The target is a DUF7448 domain-containing protein, possibly a single domain of it: MVVEMADIKEILGKTIWSIDGLESGSEEFTFRFSDGCSIKFLHYQDCCEDVYVNDVCGYALDLVGFPLLVAREADGQQDPVDADSYTWTFYEFATNKGSVTVRWLGISNGYYSEAVDYNFSSASEVAA

The starting antibody Fv, numbered sequentially along each chain: VH: EVQLVESGGVLVKPGGSLKLSCAASGFTIKDYYMSWVRQTPEKRLEWVATIFPESGITYYTDDVKGRFTVSRDNARNNLFLQMSHLRSEDTGIYYCSRYSDHYTMEFWGRGTTLTVSS VL: DIQMTQSPTSLSVSVGETVTITCRISENKISPFAWYQQKEGKSPQLLVYAVDYLADGVPSRFSGSGSGTQYSLKINSLQSEDFGNYYCQHDLMDSSTFGGGTKVEIK

Here is the predicted structure of the unmutated complex.
Amino acid sequence: MVVEMADIKEILGKTIWSIDGLESGSEEFTFRFSDGCSIKFLHYQDCCEDVYVNDVCGYALDLVGFPLLVAREADGQQDPVDADSYTWTFYEFATNKGSVTVRWLGISNGYYSEAVDYNFSSASEVAA
Amino acid sequence: EVQLVESGGVLVKPGGSLKLSCAASGFTIKDYYMSWVRQTPEKRLEWVATIFPESGITYYTDDVKGRFTVSRDNARNNLFLQMSHLRSEDTGIYYCSRYSDHYTMEFWGRGTTLTVSS
Amino acid sequence: DIQMTQSPTSLSVSVGETVTITCRISENKISPFAWYQQKEGKSPQLLVYAVDYLADGVPSRFSGSGSGTQYSLKINSLQSEDFGNYYCQHDLMDSSTFGGGTKVEIK
């Protein structure tokens, strides 16, 4: 069951067991938590926009096995992009071991969403 | 302090059934991830199954799905592995283990030896 | 399917030498990674967790490292009590994989 999550800060204090797809060029990535819950970061496609992970700063292994101390949408440098419309979206995640910043780029002709979406799956969706 | 003692390993014929026990002391088993791991005669370590804290969600390696069942008795602090349709490739030393707070197998029992042979 | 290759399969070394054992994972899945030592006739014992943290009581001559698809265990100035078998482990929440093992024996 996909549960609508109002604020990414609701994952604070959870411990990531595994991360899938967190690398440059990815169109989605997933945190799987030790309690069996997960959160997937993605873009629900409308048409002709491109929304993807542009780069990842930090070592993603530093996020695994320790409680999240930071989970937020962050402010960052708005590098110019040669496109009709673009949006940079920044996330910051951190544990006692280290921190990671994920920078998403969305580009379009100005008529489509360039935002990053996410959905939360509860522990009841973990296969036995 | 933390102790894990496996028992029940014996010689069994192919197709047979057997239940292994793991007696835990020094902690409450329902609060931790616990696993069964077996070691083949060739000394390879093979994960068999894991049971989650509280919920008791279980996962199995593909090789044993439908044949093995992990369970626990929280009142007696025992973990079990019920095995059926045993094959010669199930032969090995079976360890129970408890995970740490950092999701690695920190404590291991002494093991119990299962031999599946004609 | 995640496959893990541990190398070398065996090492014949002298006390005081430096040893490196490597594990490679077929896919870049970021999850808990550990190393275990098993001495003859004993059960496995945790050496390294979370890639590079030493378990309690493990001497500082041991160290772990790695990222992505490659992980290593290093033993600086190997001691006589370090002979035995070594295993890596990559643990996803719903499955776990051990390396094939490395036997470290006296030359």

All structures and binding effects described here were computed, and none was measured in an experiment.

## Design 1: H:Y99Q

H:Y99Q was predicted to be harmful relative to the starting design, which served as the first template. In CDR-H3, H:Tyr99 had packed against Trp17 of the target (H: and L: mark heavy- and light-chain residues; target residues have no prefix). Glutamine only grazed the tryptophan. New contacts from L:Gly66 and L:Ser67 to the target's Tyr59 apparently could not make up for the missing aromatic ring.

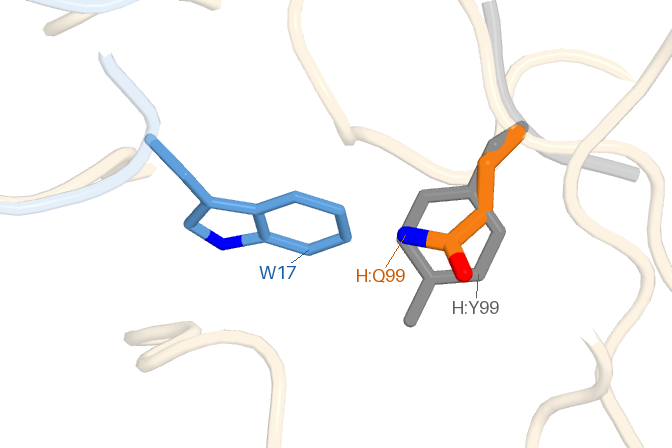
H:Y99Q beside Trp17, with the old side chain in gray, the new one in orange and target residues in blue. Throughout, dashed lines are the polar contacts of just the one model drawn; the text counts only contacts that most of the models share.

## Design 2: H:Y99K

Lysine at the same position, H:Y99K, was also predicted to be harmful. It did pack against Trp17, and the same light-chain contacts with Tyr59 appeared, so touching the tryptophan was not enough. Both substitutions suggested that a rigid, flat ring suited this site better than a flexible chain with a polar tip. H:Tyr99 stayed.

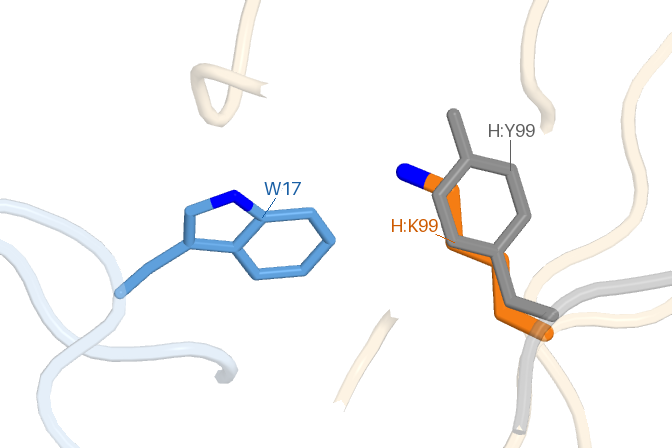
H:Y99K and the target's Trp17.

## Design 3: H:Y103V

The CDR-H3 mutation H:Y103V was predicted to be helpful and entered the template. Tyrosine had lain against Thr15, Trp17, Ser34 and Gly65 and hydrogen-bonded to Ser34, whereas valine kept only the Trp17 packing. These losses did not explain the gain, though a compact hydrophobic side chain may have fitted beside the tryptophan with less strain.

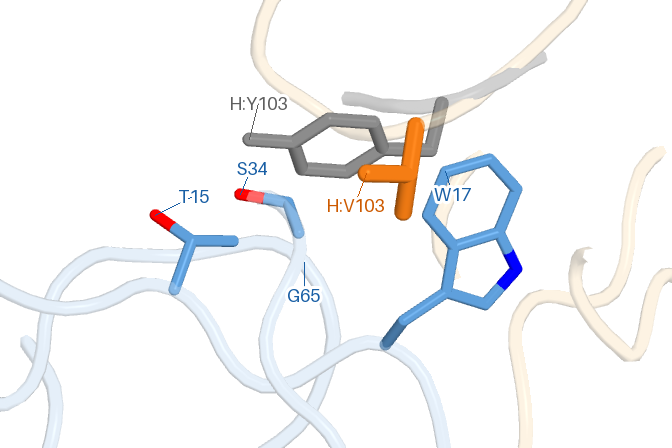
H:Y103V with Thr15, Trp17, Ser34 and Gly65.

## Design 4: L:I30V

Shortening a CDR-L1 side chain with L:I30V was predicted to be harmless, but offered no advantage and was not kept. Like isoleucine, valine formed a backbone-to-backbone hydrogen bond with Ile19 and packed against Ile19, Ala60 and Leu61. This hydrophobic patch between a strand and a helix seemed to accept either branched residue.

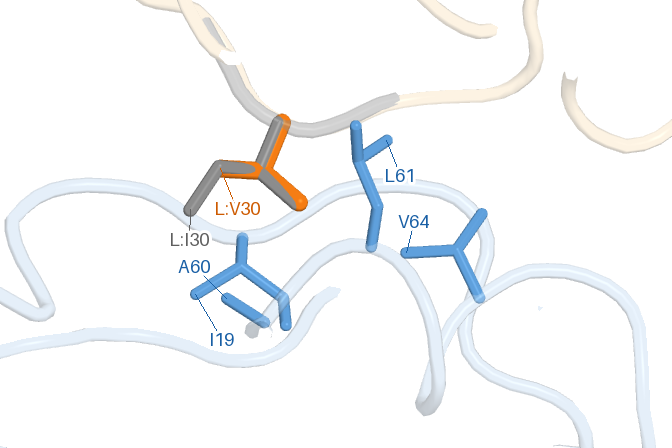
L:I30V among Ile19, Ala60, Leu61 and Val64.

## Design 5: L:D91N

L:D91N, in CDR-L3, was predicted to be neutral, leaving the template unchanged. Asparagine preserved the aspartate's packing on Trp17 and its backbone hydrogen bond to that residue, neither of which requires a charge. Nearby, L:Ser31 traded packing on Ser18 for a hydrogen bond to the Trp17 backbone, and the salt bridge from L:Asp94 to Arg32 was lost.

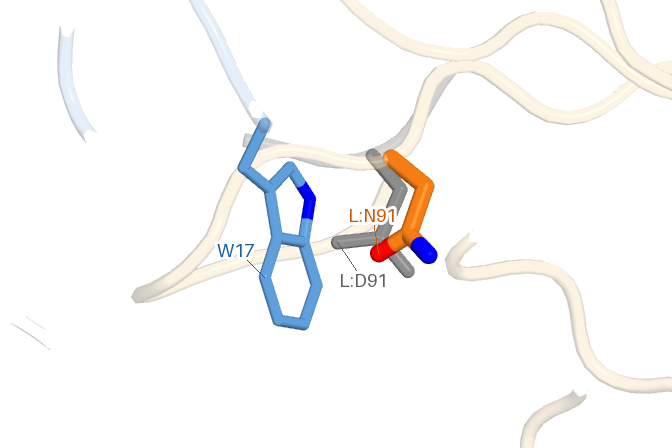
L:D91N next to Trp17.

## Design 6: L:L92G

Removing the next side chain in CDR-L3, through L:L92G, was predicted to be helpful, and the mutation was carried forward. Leucine had only brushed Trp17, Ser18 and Arg32, and glycine remained in marginal contact with Trp17. Elsewhere, H:Phe52 gained packing on Gly36 while L:Ser31 lost its packing on Ser18. Glycine formed no new interaction itself, so its small size or backbone freedom may have let the surrounding loops settle better.

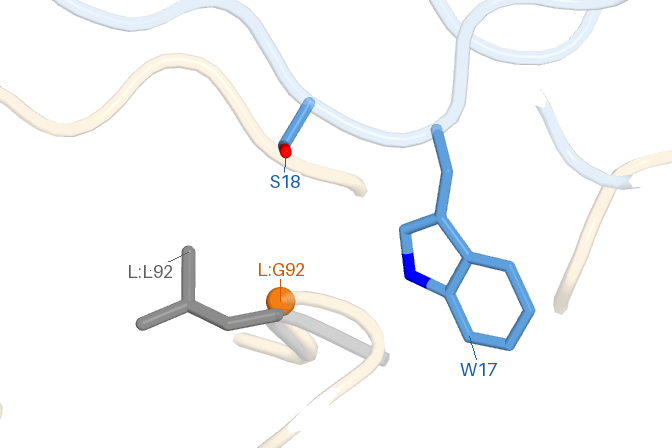
L:L92G near Trp17 and Ser18.

## Design 7: L:S31A

The CDR-L1 mutation L:S31A was predicted to be harmless and was not adopted. Serine and alanine both made only glancing contact with Trp17, Ser18, Leu61 and Val64, suggesting that the hydroxyl contributed little in this template. A new contact between H:Ile57 and Ala123 brought no overall benefit.

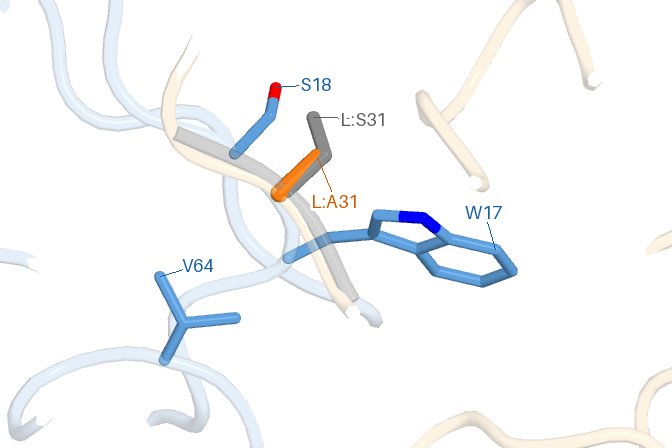
L:S31A with Trp17, Ser18 and Val64.

## Design 8: L:M93I

Although it exchanged one hydrophobic residue for another, L:M93I was predicted to be harmful. Both side chains packed against Trp17 and Arg32 from CDR-L3, so the contacts did not account for the difference. Methionine, being flexible and unbranched, may have followed that surface more easily than isoleucine, which branches close to the backbone. The template kept methionine.

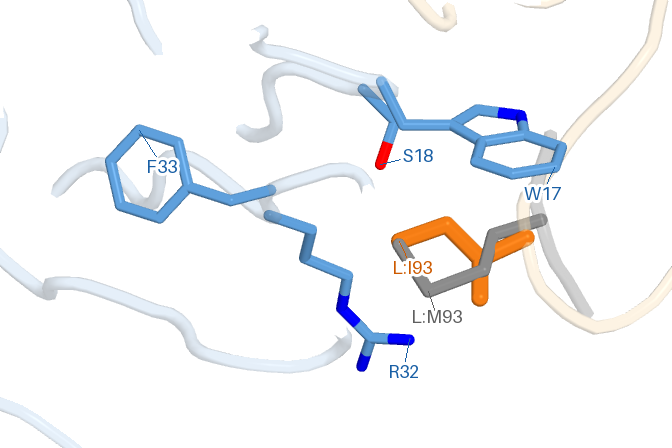
L:M93I with Trp17, Ser18, Arg32 and Phe33.

## Design 9: L:P32E

L:P32E was predicted to be harmful and was discarded. The CDR-L1 proline had packed against Trp17 and Val64, and glutamate replaced that packing with a backbone-to-backbone hydrogen bond to Trp17. L:Ser31 regained Ser18 and L:Asp91 added a hydrogen bond to Trp17, but the L:Asp94 salt bridge to Arg32 broke. A charge probably suited this nonpolar spot poorly, and the loop may also have missed proline's rigidity.

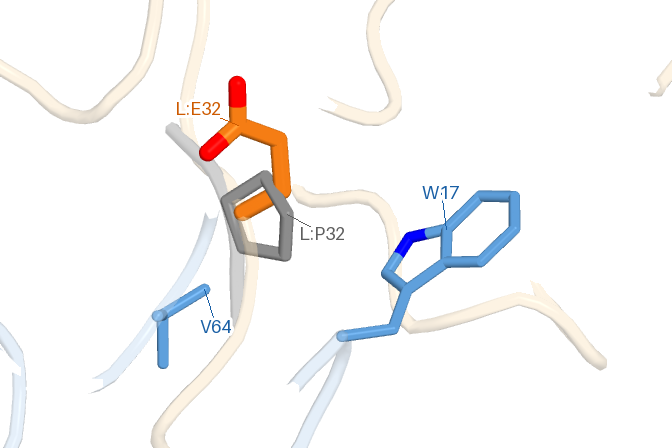
L:P32E beside Trp17 and Val64.

## Design 10: L:K29N

Another CDR-L1 mutation, L:K29N, was predicted to be harmful as well, so lysine remained. It had formed a salt bridge with Asp20, which the shorter, uncharged asparagine scarcely reached. Losing that charge pair was the likely cost in this template.

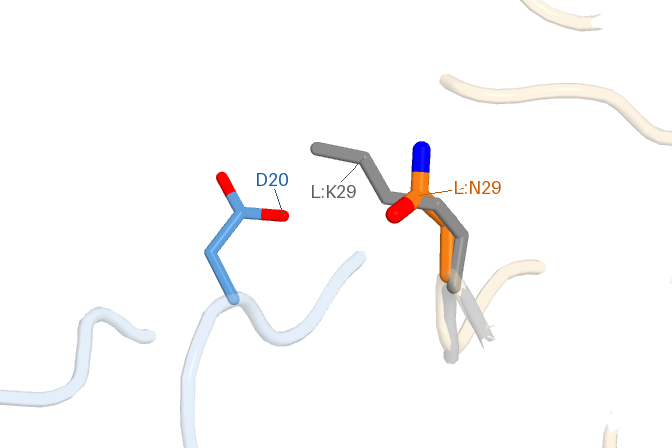
L:K29N and the target's Asp20.

## Design 11: H:Y59L

In CDR-H2, H:Y59L was predicted to be neutral, and the template stood. Tyrosine and leucine each made only faint contact with Ala127, near the target's C-terminus, so there was probably little to gain or lose. L:Met93 also stopped packing against Arg32, without an evident penalty.

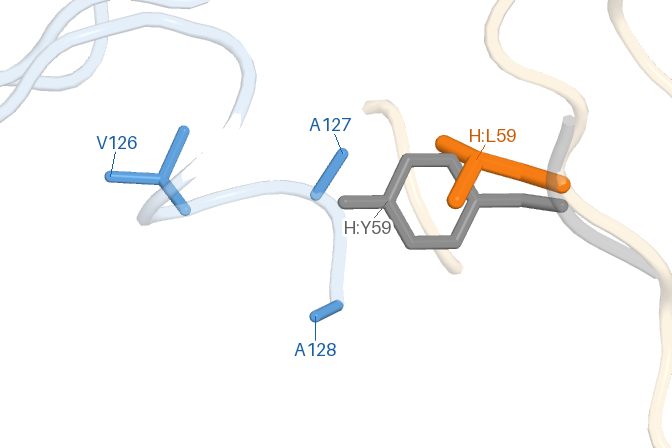
H:Y59L near Val126, Ala127 and Ala128.

## Design 12: H:Y33H

H:Y33H, in CDR-H1, was predicted to be helpful and joined the template. Histidine preserved the tyrosine's packing against Trp17 and Ser34, along with its hydrogen bond to the Ser34 backbone. H:Phe52 now also packed against Trp17, Ser34 and Asp35, perhaps because the smaller ring left it room to approach. The design improved even though the salt bridge between L:Lys29 and Asp20 disappeared.

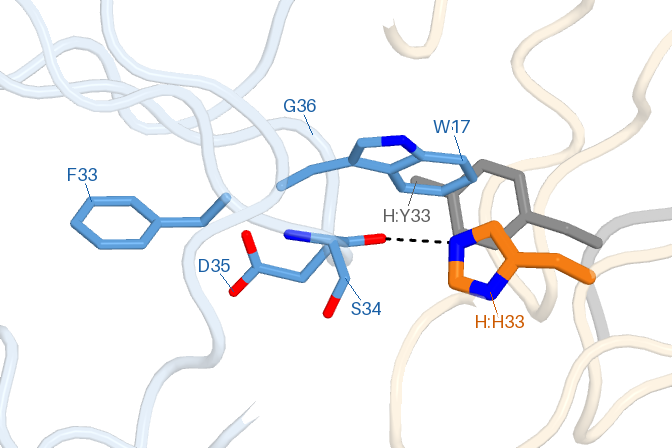
H:Y33H with Trp17, Phe33, Ser34, Asp35 and Gly36.

## Design 13: H:I57N

The polar substitution H:I57N was predicted to be harmless, with no gain to carry forward. In CDR-H2, isoleucine had packed against Val126, whereas asparagine hydrogen-bonded to that residue's backbone. The L:Lys29 salt bridge to Asp20 returned, and L:Asp91 lost a hydrogen bond to Trp17. This edge of the interface appeared to tolerate either polar or nonpolar chemistry.

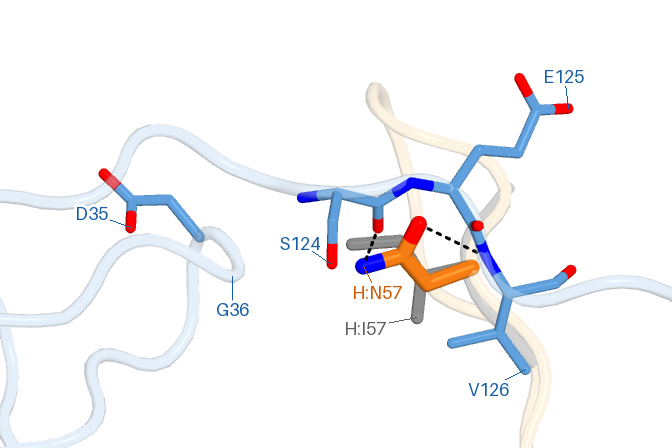
H:I57N with Asp35, Gly36, Ser124, Glu125 and Val126.

## Design 14: L:K29Y

L:K29Y was predicted to be neutral and was not retained. In this template lysine barely reached Asp20, and tyrosine found no consistent partner on the target. The contrast with L:K29N suggested that lysine mattered mainly when its salt bridge was formed, although the two designs differed in both template and replacement residue.

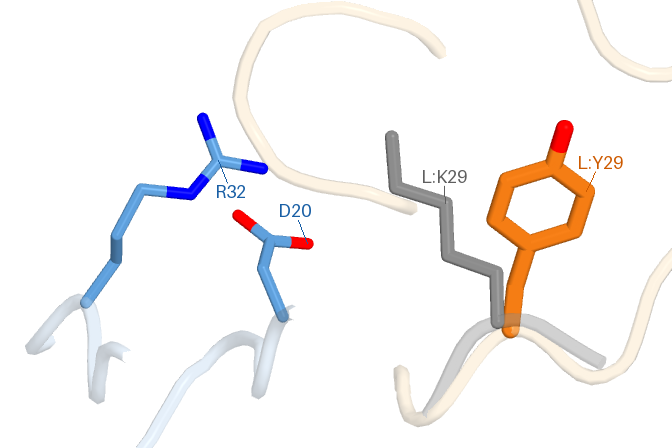
L:K29Y near Asp20 and Arg32.

## Design 15: H:I57V

Trimming the CDR-H2 isoleucine with H:I57V was predicted to be harmless, and the template was again unchanged. Valine gave up the packing against Val126 and merely skimmed Ala127. Together with the asparagine result, this implied that hydrophobic contact with the target's tail added little.

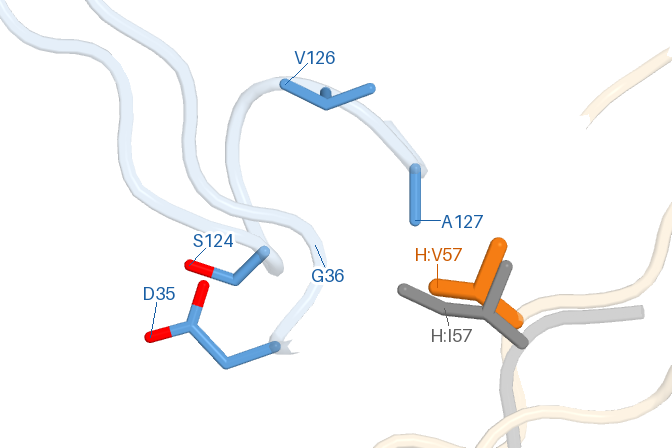
H:I57V with Asp35, Gly36, Ser124, Val126 and Ala127.

## The final design and the target's preferences

The best design overall was design 12, which combined H:Y33H/H:Y103V/L:L92G and was predicted to be far better than the start.

Its sequence was: VH: EVQLVESGGVLVKPGGSLKLSCAASGFTIKDYHMSWVRQTPEKRLEWVATIFPESGITYYTDDVKGRFTVSRDNARNNLFLQMSHLRSEDTGIYYCSRYSDHVTMEFWGRGTTLTVSS VL: DIQMTQSPTSLSVSVGETVTITCRISENKISPFAWYQQKEGKSPQLLVYAVDYLADGVPSRFSGSGSGTQYSLKINSLQSEDFGNYYCQHDGMDSSTFGGGTKVEIK

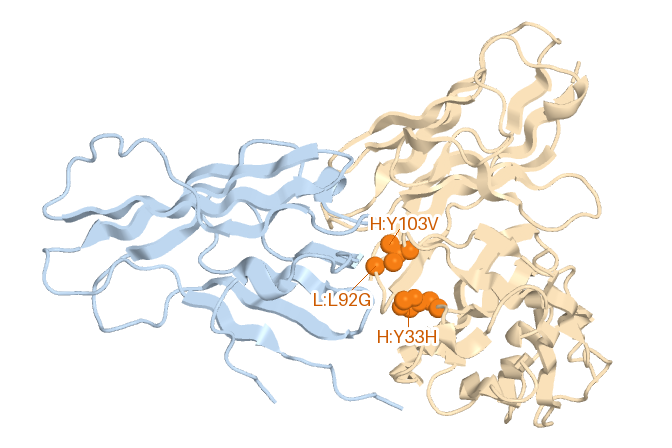
The final complex, with the target in pale blue, the binder in pale orange and the side chains that differ from the start as orange spheres.

The confidently predicted interface centered on Trp17, which was surrounded by H:His33, H:Phe52, H:Tyr99, H:Val103, L:Pro32, L:Asp91 and L:Met93. Here the predictions favored an aromatic ring at H:99, a compact hydrophobic residue at H:103, proline at L:32 and methionine at L:93, while L:91 accepted aspartate or asparagine. They also favored histidine at H:33, hydrogen-bonded to the Ser34 backbone, and glycine at L:92. Every retained mutation made a side chain smaller, and two coincided with H:Phe52 packing more extensively on the stretch from Ser34 to Gly36.

Beside this center, the patch of Ile19, Ala60 and Leu61 took either isoleucine or valine at L:30, with a backbone hydrogen bond to Ile19. Other contacts persisted but were never tested by mutation. L:Val51 and L:Tyr71 covered Leu61, while H:His102, L:Ala50 and L:Tyr53 packed against Phe66. L:Asp52 and L:Asp94 paired with Lys97 and Arg32, respectively.

The predictions argued against flexible polar or charged replacements for H:Tyr99 and L:Pro32, against isoleucine at L:93, and against removing L:Lys29 while it was paired with Asp20. They were indifferent to the changes tried at H:57, H:59 and L:31. Overall, they favored close, well-shaped packing around Trp17 over added bulk or extra hydrogen bonds.